Nanobody edits against a helix-turn-helix regulator

A lone arginine sits among aspartates, a glutamate and several hydrophobic side chains at this largely helical site. The target is a helix-turn-helix transcriptional regulator from Lactobacillaceae, and the binder is a nanobody. No design here has been made or tested; structures and binding effects alike are predictions.

Target sequence: MSETRKLVPWEDLEKNLHLVNKHDDKIIDILTDLMAERINSGISAVKFAKKIGMKSSQLSKIEALDSIPTFATLNRYANGLGHELEIRIV

Starting nanobody: EVQLVESGGGVVQPGGSLRLSCAASGFTIKIGPMSWVRQAPGKGPEWVSSIVGRREHTMYADSVKGRFTISRDNSKNTLYLQMNSLRPEDTALYYCAKDIDRFDNPGRSSQGTLVTVSS

Predicted complex (target, then binder):
Amino acid sequence: MSETRKLVPWEDLEKNLHLVNKHDDKIIDILTDLMAERINSGISAVKFAKKIGMKSSQLSKIEALDSIPTFATLNRYANGLGHELEIRIV
Amino acid sequence: EVQLVESGGGVVQPGGSLRLSCAASGFTIKIGPMSWVRQAPGKGPEWVSSIVGRREHTMYADSVKGRFTISRDNSKNTLYLQMNSLRPEDTALYYCAKDIDRFDNPGRSSQGTLVTVSS
């Protein structure tokens, strides 16, 4: 079975790119803010992974930004630094 | 293919300055963590500085704080380390890494760039 790609209007592609980037940007910004806080607090990745109940290899993949973390993962990271994330419907 | 190429090392006198560059290809450095790591002769790797995120959070080891500045130019996909007030103990092989605080992986760069501070 072959997969065919269809050309989309530039305006639709740009709109979709902005939506994905905007969503990803918020999650990424939260994570990178938390990562900076962890480093500034002096806790190593290995020690932090143990603190939040996560394998060091799993934390490494999260911090490499190879994939977008789930809210549960992001909140778990935040909890390790004494924060709690809150989702609100606006 | 991910590639990191360091340059800008050399021999300087104590109190001098150098600017190191790390040209990245195969990925964009704009978002993810990038670090400078150094390894002095006969010693293990030592984390020097990191920059992470679009808001450009910068972090420094105590030994270089106030003397070194990490930065990046996203249009050139290049990471920099400005080193001022250099001391003999800054002598080391410097390399960049696509990581924030891992010291046992030299990254994807081939060689690093040697900095020698001596009178």

Numbering runs sequentially along each chain and follows no antibody scheme. Each step edits the incumbent, the best nanobody so far, and is compared with it. Target residues are marked as such; all others are the binder's.

What does R54L do to affinity for the target? It sharply lowers predicted affinity. R54 lies against target D25 and forms salt bridges with target D25 and D29. Leucine cannot pair with either acid, which may be why the variant has no reliable binding pose.

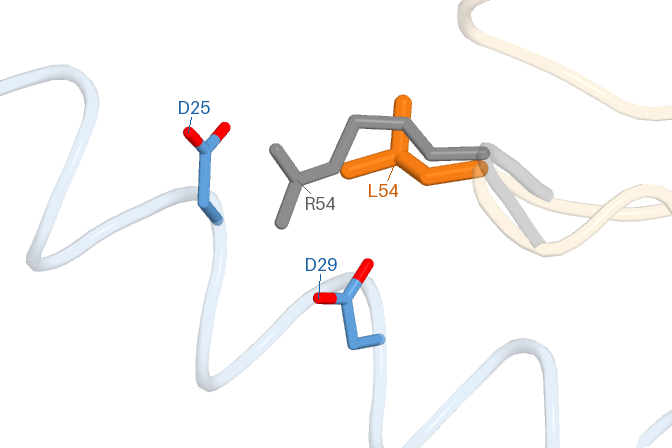
R54L overlaid on the earlier pose near target D25 and D29, with the old side chain gray, the new one orange and target residues blue. Here and below, any dashes link polar atoms that lie close in one sampled model; the text goes by what most predictions agree on, which may be fewer bonds.

How would V52I/G107E change engagement with the target? Modelled engagement stays about the same. V52 touches target T32, and the larger isoleucine also reaches target M35 and A36, while R54 gains a hydrogen bond to the backbone of target D25. Position 107 makes no lasting contact in either form. The added contacts bring no clear benefit, and neither edit is kept.

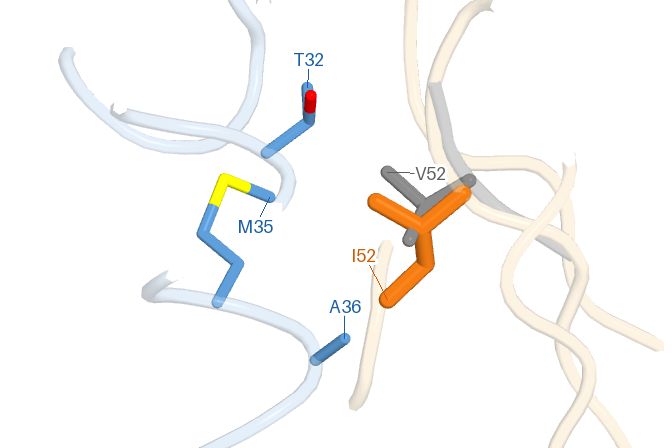
V52I beside target T32, M35 and A36.

How does G32F look for binding? Poor; predicted binding deteriorates. Glycine only grazes target L65, and phenylalanine does little more than brush target A64 and L65. The ring seems to add bulk without finding a snug fit.

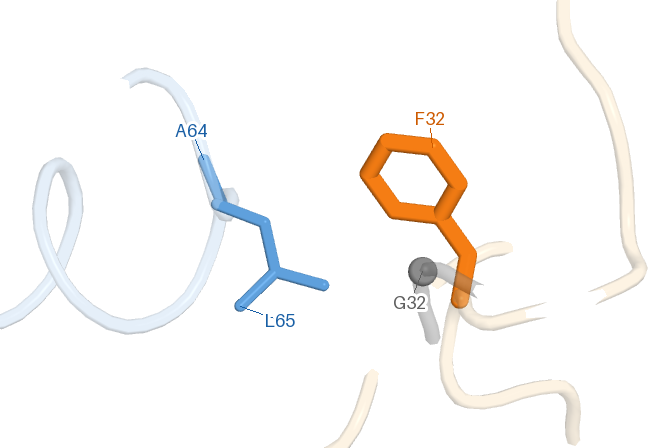
G32F beside target A64 and L65.

What happens to affinity with R55G? It is predicted to fall. R55 rests on target D29 and pairs with the charges of target D29 and D33. Glycine holds no steady contact, so the lost salt bridges and packing are the likely cost.

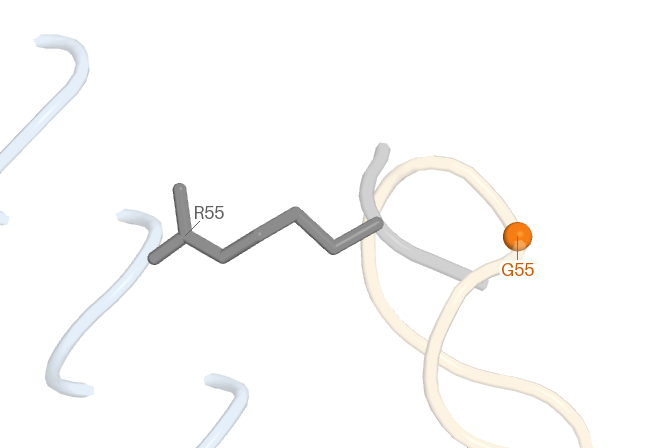
R55G, with the old binder overlaid on the new pose.

How would R102E alter engagement? It weakens computed engagement. Arginine skims target S56 and S60, and glutamate loses even that. Such faint contacts explain little, though an acidic site may disfavor another negative charge.

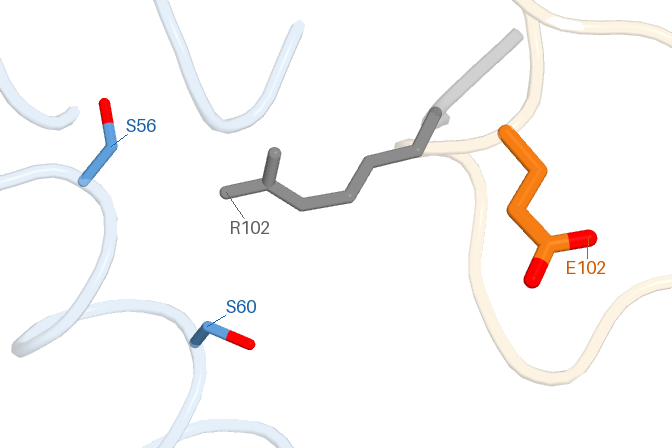
R102E near target S56 and S60.

What is the outlook for binding with P33L? Promising: predicted binding improves. Proline lies against target M35, whereas leucine reaches target I39. I100 loses its contact with target I39, but R102 gains one, D99 meets target A64 and F103 meets target G42. The benefit may come from this wider repacking as well as the longer hydrophobic side chain. P33L joins the incumbent.

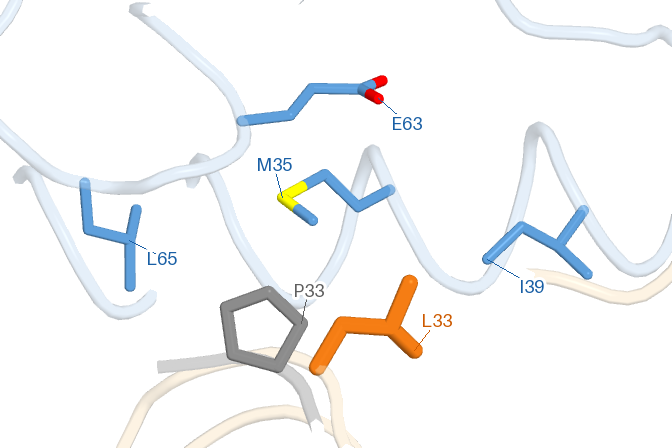
P33L among target M35, I39, E63 and L65.

What does G53R do to affinity? It greatly lowers expected affinity. G53 sits just within reach of target T32, and with arginine the nanobody cannot be placed with confidence. There is probably too little room for a long side chain, even one whose charge complements the nearby acids.

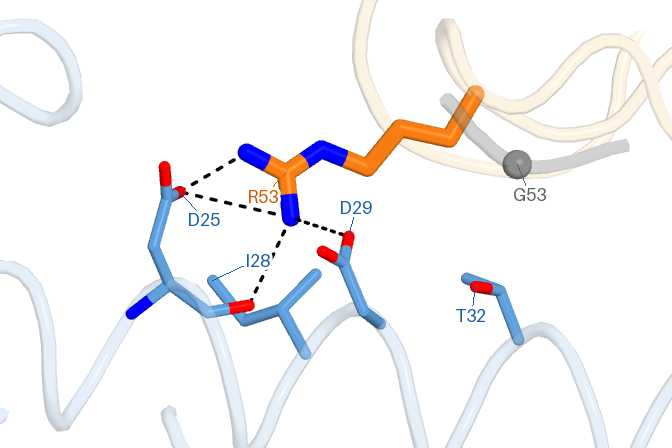
G53R near target D25, I28, D29 and T32.

How would D101N change the hold on the target? The modelled hold weakens. D101 forms a salt bridge with target R38, the site's lone arginine, and touches target I39. Neutral asparagine merely grazes target R38 and A45. The charge pair apparently outweighs any repulsion between D101 and nearby target E63.

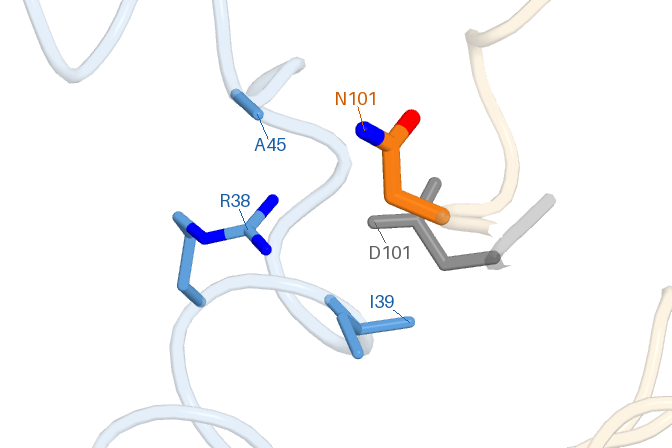
D101N beside target R38, I39 and A45.

How does binding fare with G32K? Well: it is predicted to improve. Where glycine hardly reaches target L65, lysine donates hydrogen bonds to the backbone of target A64 and L65 and forms a salt bridge with target D66. I31 gains contact with target I28, while V52 loses contact with target A36. A flexible chain ending in a positive charge seems well suited to this cluster of oxygens. G32K is carried forward with P33L.

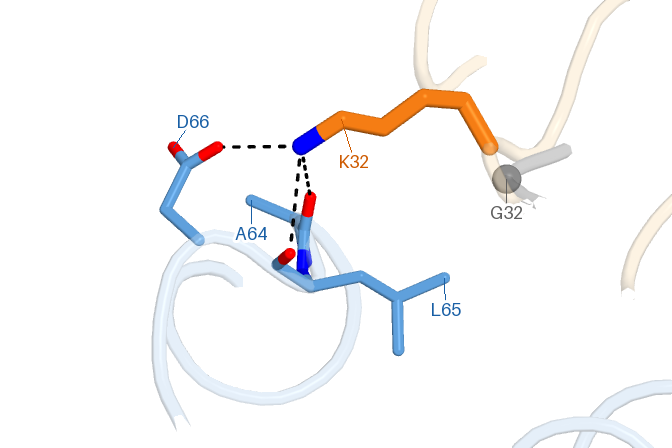
G32K beside target A64, L65 and D66.

What does R55Y mean for affinity? Predicted affinity drops steeply. Tyrosine cannot replace arginine's salt bridges to target D29 and D33, and no dependable pose emerges. Together with R55G, this suggests that bulk is no substitute for positive charge here.

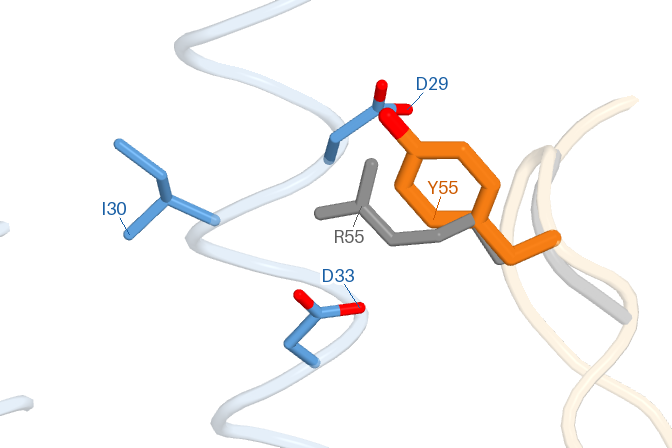
R55Y overlaid on the earlier pose near target D29, I30 and D33.

How would R102P affect engagement? It leaves computed engagement essentially unchanged. Both side chains rest against target I39. D101 trades its contact with target I39 for packing and a backbone hydrogen bond at target A45, M59 gains target A36, and I31 loses target I28. These shifts appear to cancel, and the incumbent stands.

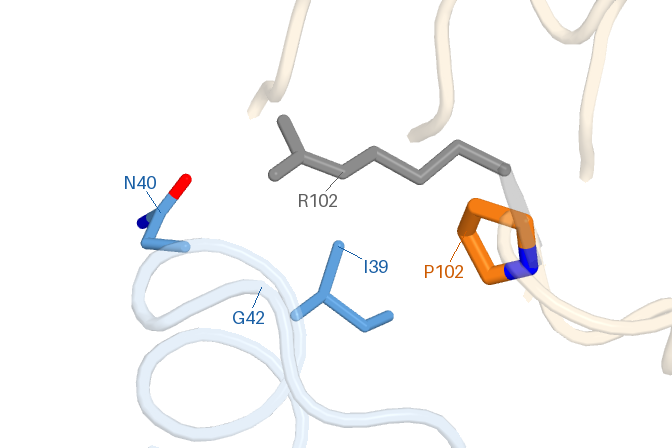
R102P beside target I39, N40 and G42.

How does L33V look for binding? Unfavorable; modelled binding declines. Leucine sits against target I39, but valine only brushes target M35. As with proline, the shorter side chain seems to lack the necessary reach.

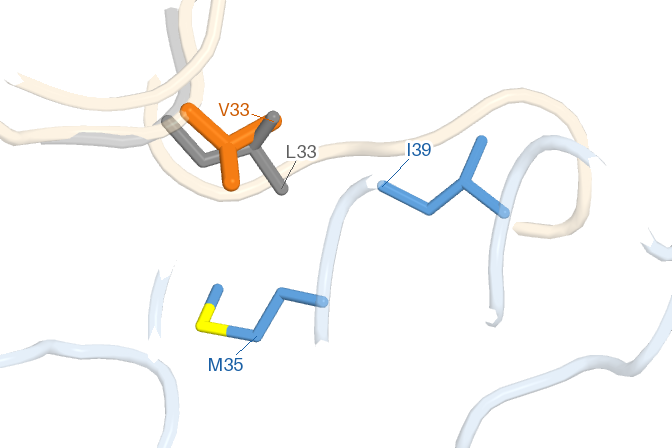
L33V near target M35 and I39.

What does K32H/V52S do to affinity? It lowers predicted affinity a great deal, leaving no trustworthy pose. Histidine is shorter than lysine and mostly neutral, so it is unlikely to preserve the bonds to target A64, L65 and D66. Serine offers less hydrophobic surface than valine to target T32. Either edit, or both, could be responsible.

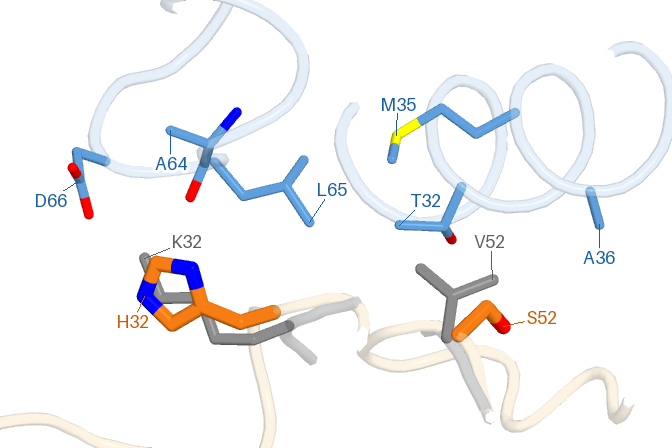
K32H/V52S overlaid on the earlier pose near target T32, M35, A36, A64, L65 and D66.

How would R54Y/D99I change engagement? It weakens expected engagement. Tyrosine hydrogen-bonds to target D25 and lies against target D25 and I28, but gives up arginine's salt bridges. I99 loses the contact that aspartate makes with target A64. Elsewhere, D101 and F103 leave target I39, although D101 gains a backbone hydrogen bond at target A45 and M59 meets target A36. Lost charge at 54 would fit the R54L result, but the two edits cannot be separated.

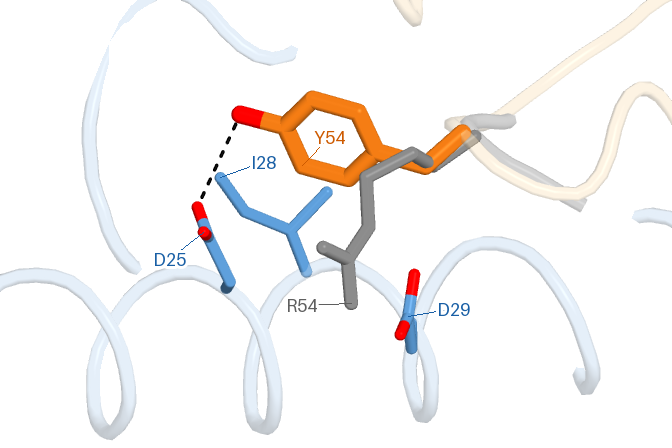
R54Y beside target D25, I28 and D29.

What is the outlook with R55K? Unremarkable, with predicted binding about the same. Lysine touches target D29 and D33 and, of arginine's salt bridges, retains the one to target D33. Unlike glycine and tyrosine, it preserves the positive charge, which seems to be enough. The incumbent keeps R55.

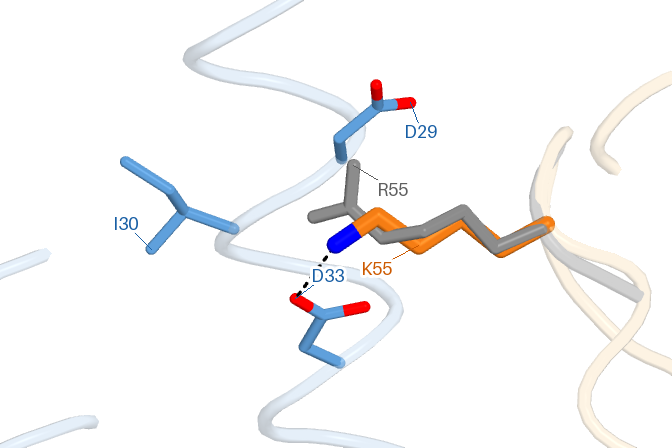
R55K beside target D29, I30 and D33.

What happens to affinity with I100L/R102P? Predicted affinity rises. Neither residue at 100 contacts the target steadily, and proline, like arginine, rests on target I39. Again M59 gains target A36, and D101 moves from target I39 to target A45, bonding to its backbone. Since R102P alone makes little difference, I100L appears to matter, by itself or with the proline, though its contacts do not show why. Both edits join the incumbent.

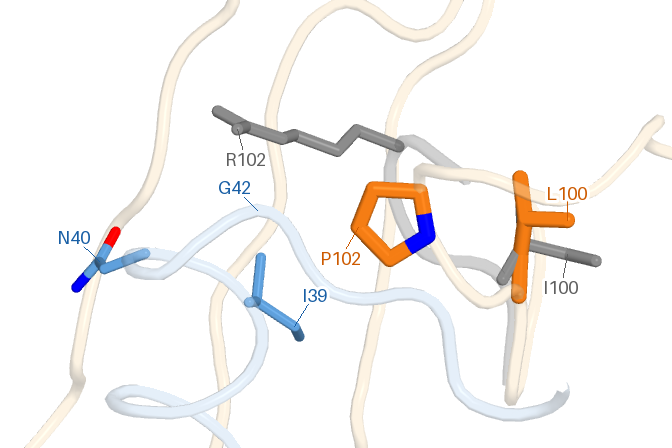
I100L/R102P near target I39, N40 and G42.

How would K32Y/H57T alter engagement? It weakens modelled engagement. Tyrosine lies against target A64 and L65 without lysine's backbone hydrogen bonds or salt bridge to target D66. Threonine keeps histidine's contact with target A36 but loses its packing and hydrogen bond at target D33. Both edits remove polar interactions, so neither can be blamed alone, and neither is kept.

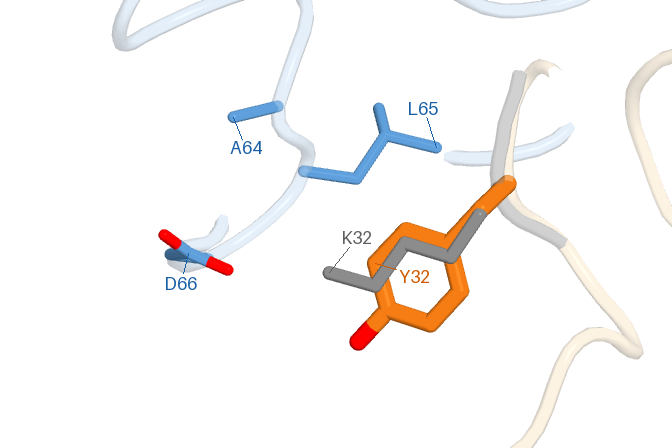
K32Y beside target A64, L65 and D66.

The best design overall carries G32K/P33L/I100L/R102P. It is predicted to bind far better than the start, with a confidently modelled interface.

Its sequence: EVQLVESGGGVVQPGGSLRLSCAASGFTIKIKLMSWVRQAPGKGPEWVSSIVGRREHTMYADSVKGRFTISRDNSKNTLYLQMNSLRPEDTALYYCAKDLDPFDNPGRSSQGTLVTVSS

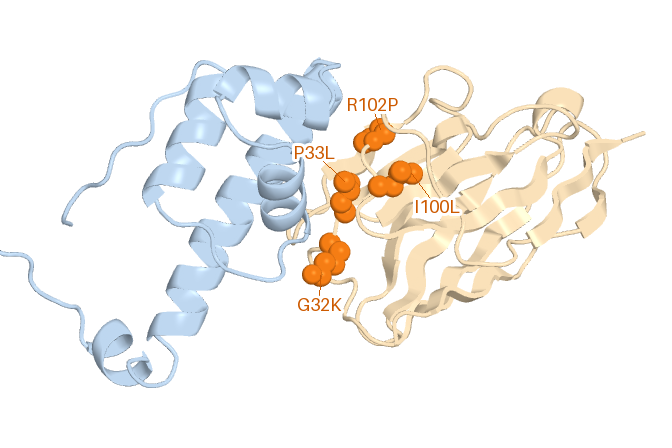
The final complex, with the target pale blue, the binder pale orange and the side chains of G32K/P33L/I100L/R102P as orange spheres.

The predictions favor positive charges facing the target's acids: arginine at 54 for target D25 and D29, arginine or lysine at 55 for target D29 and D33, and lysine at 32 for target D66 and the adjacent backbone. H57 adds a hydrogen bond to target D33, and an aspartate at 101 answers target R38. They also favor leucine at 33, reaching target M35 and I39, with M59, P102 and F103 gathered around that same isoleucine, and L100 accompanying P102. Valine, or apparently isoleucine, at 52 covers target T32.

The changes they disfavor are neutral replacements at 54, 55 or 101, a ring at 32, a shorter side chain at 33, glutamate at 102, and a residue as large as arginine in place of G53.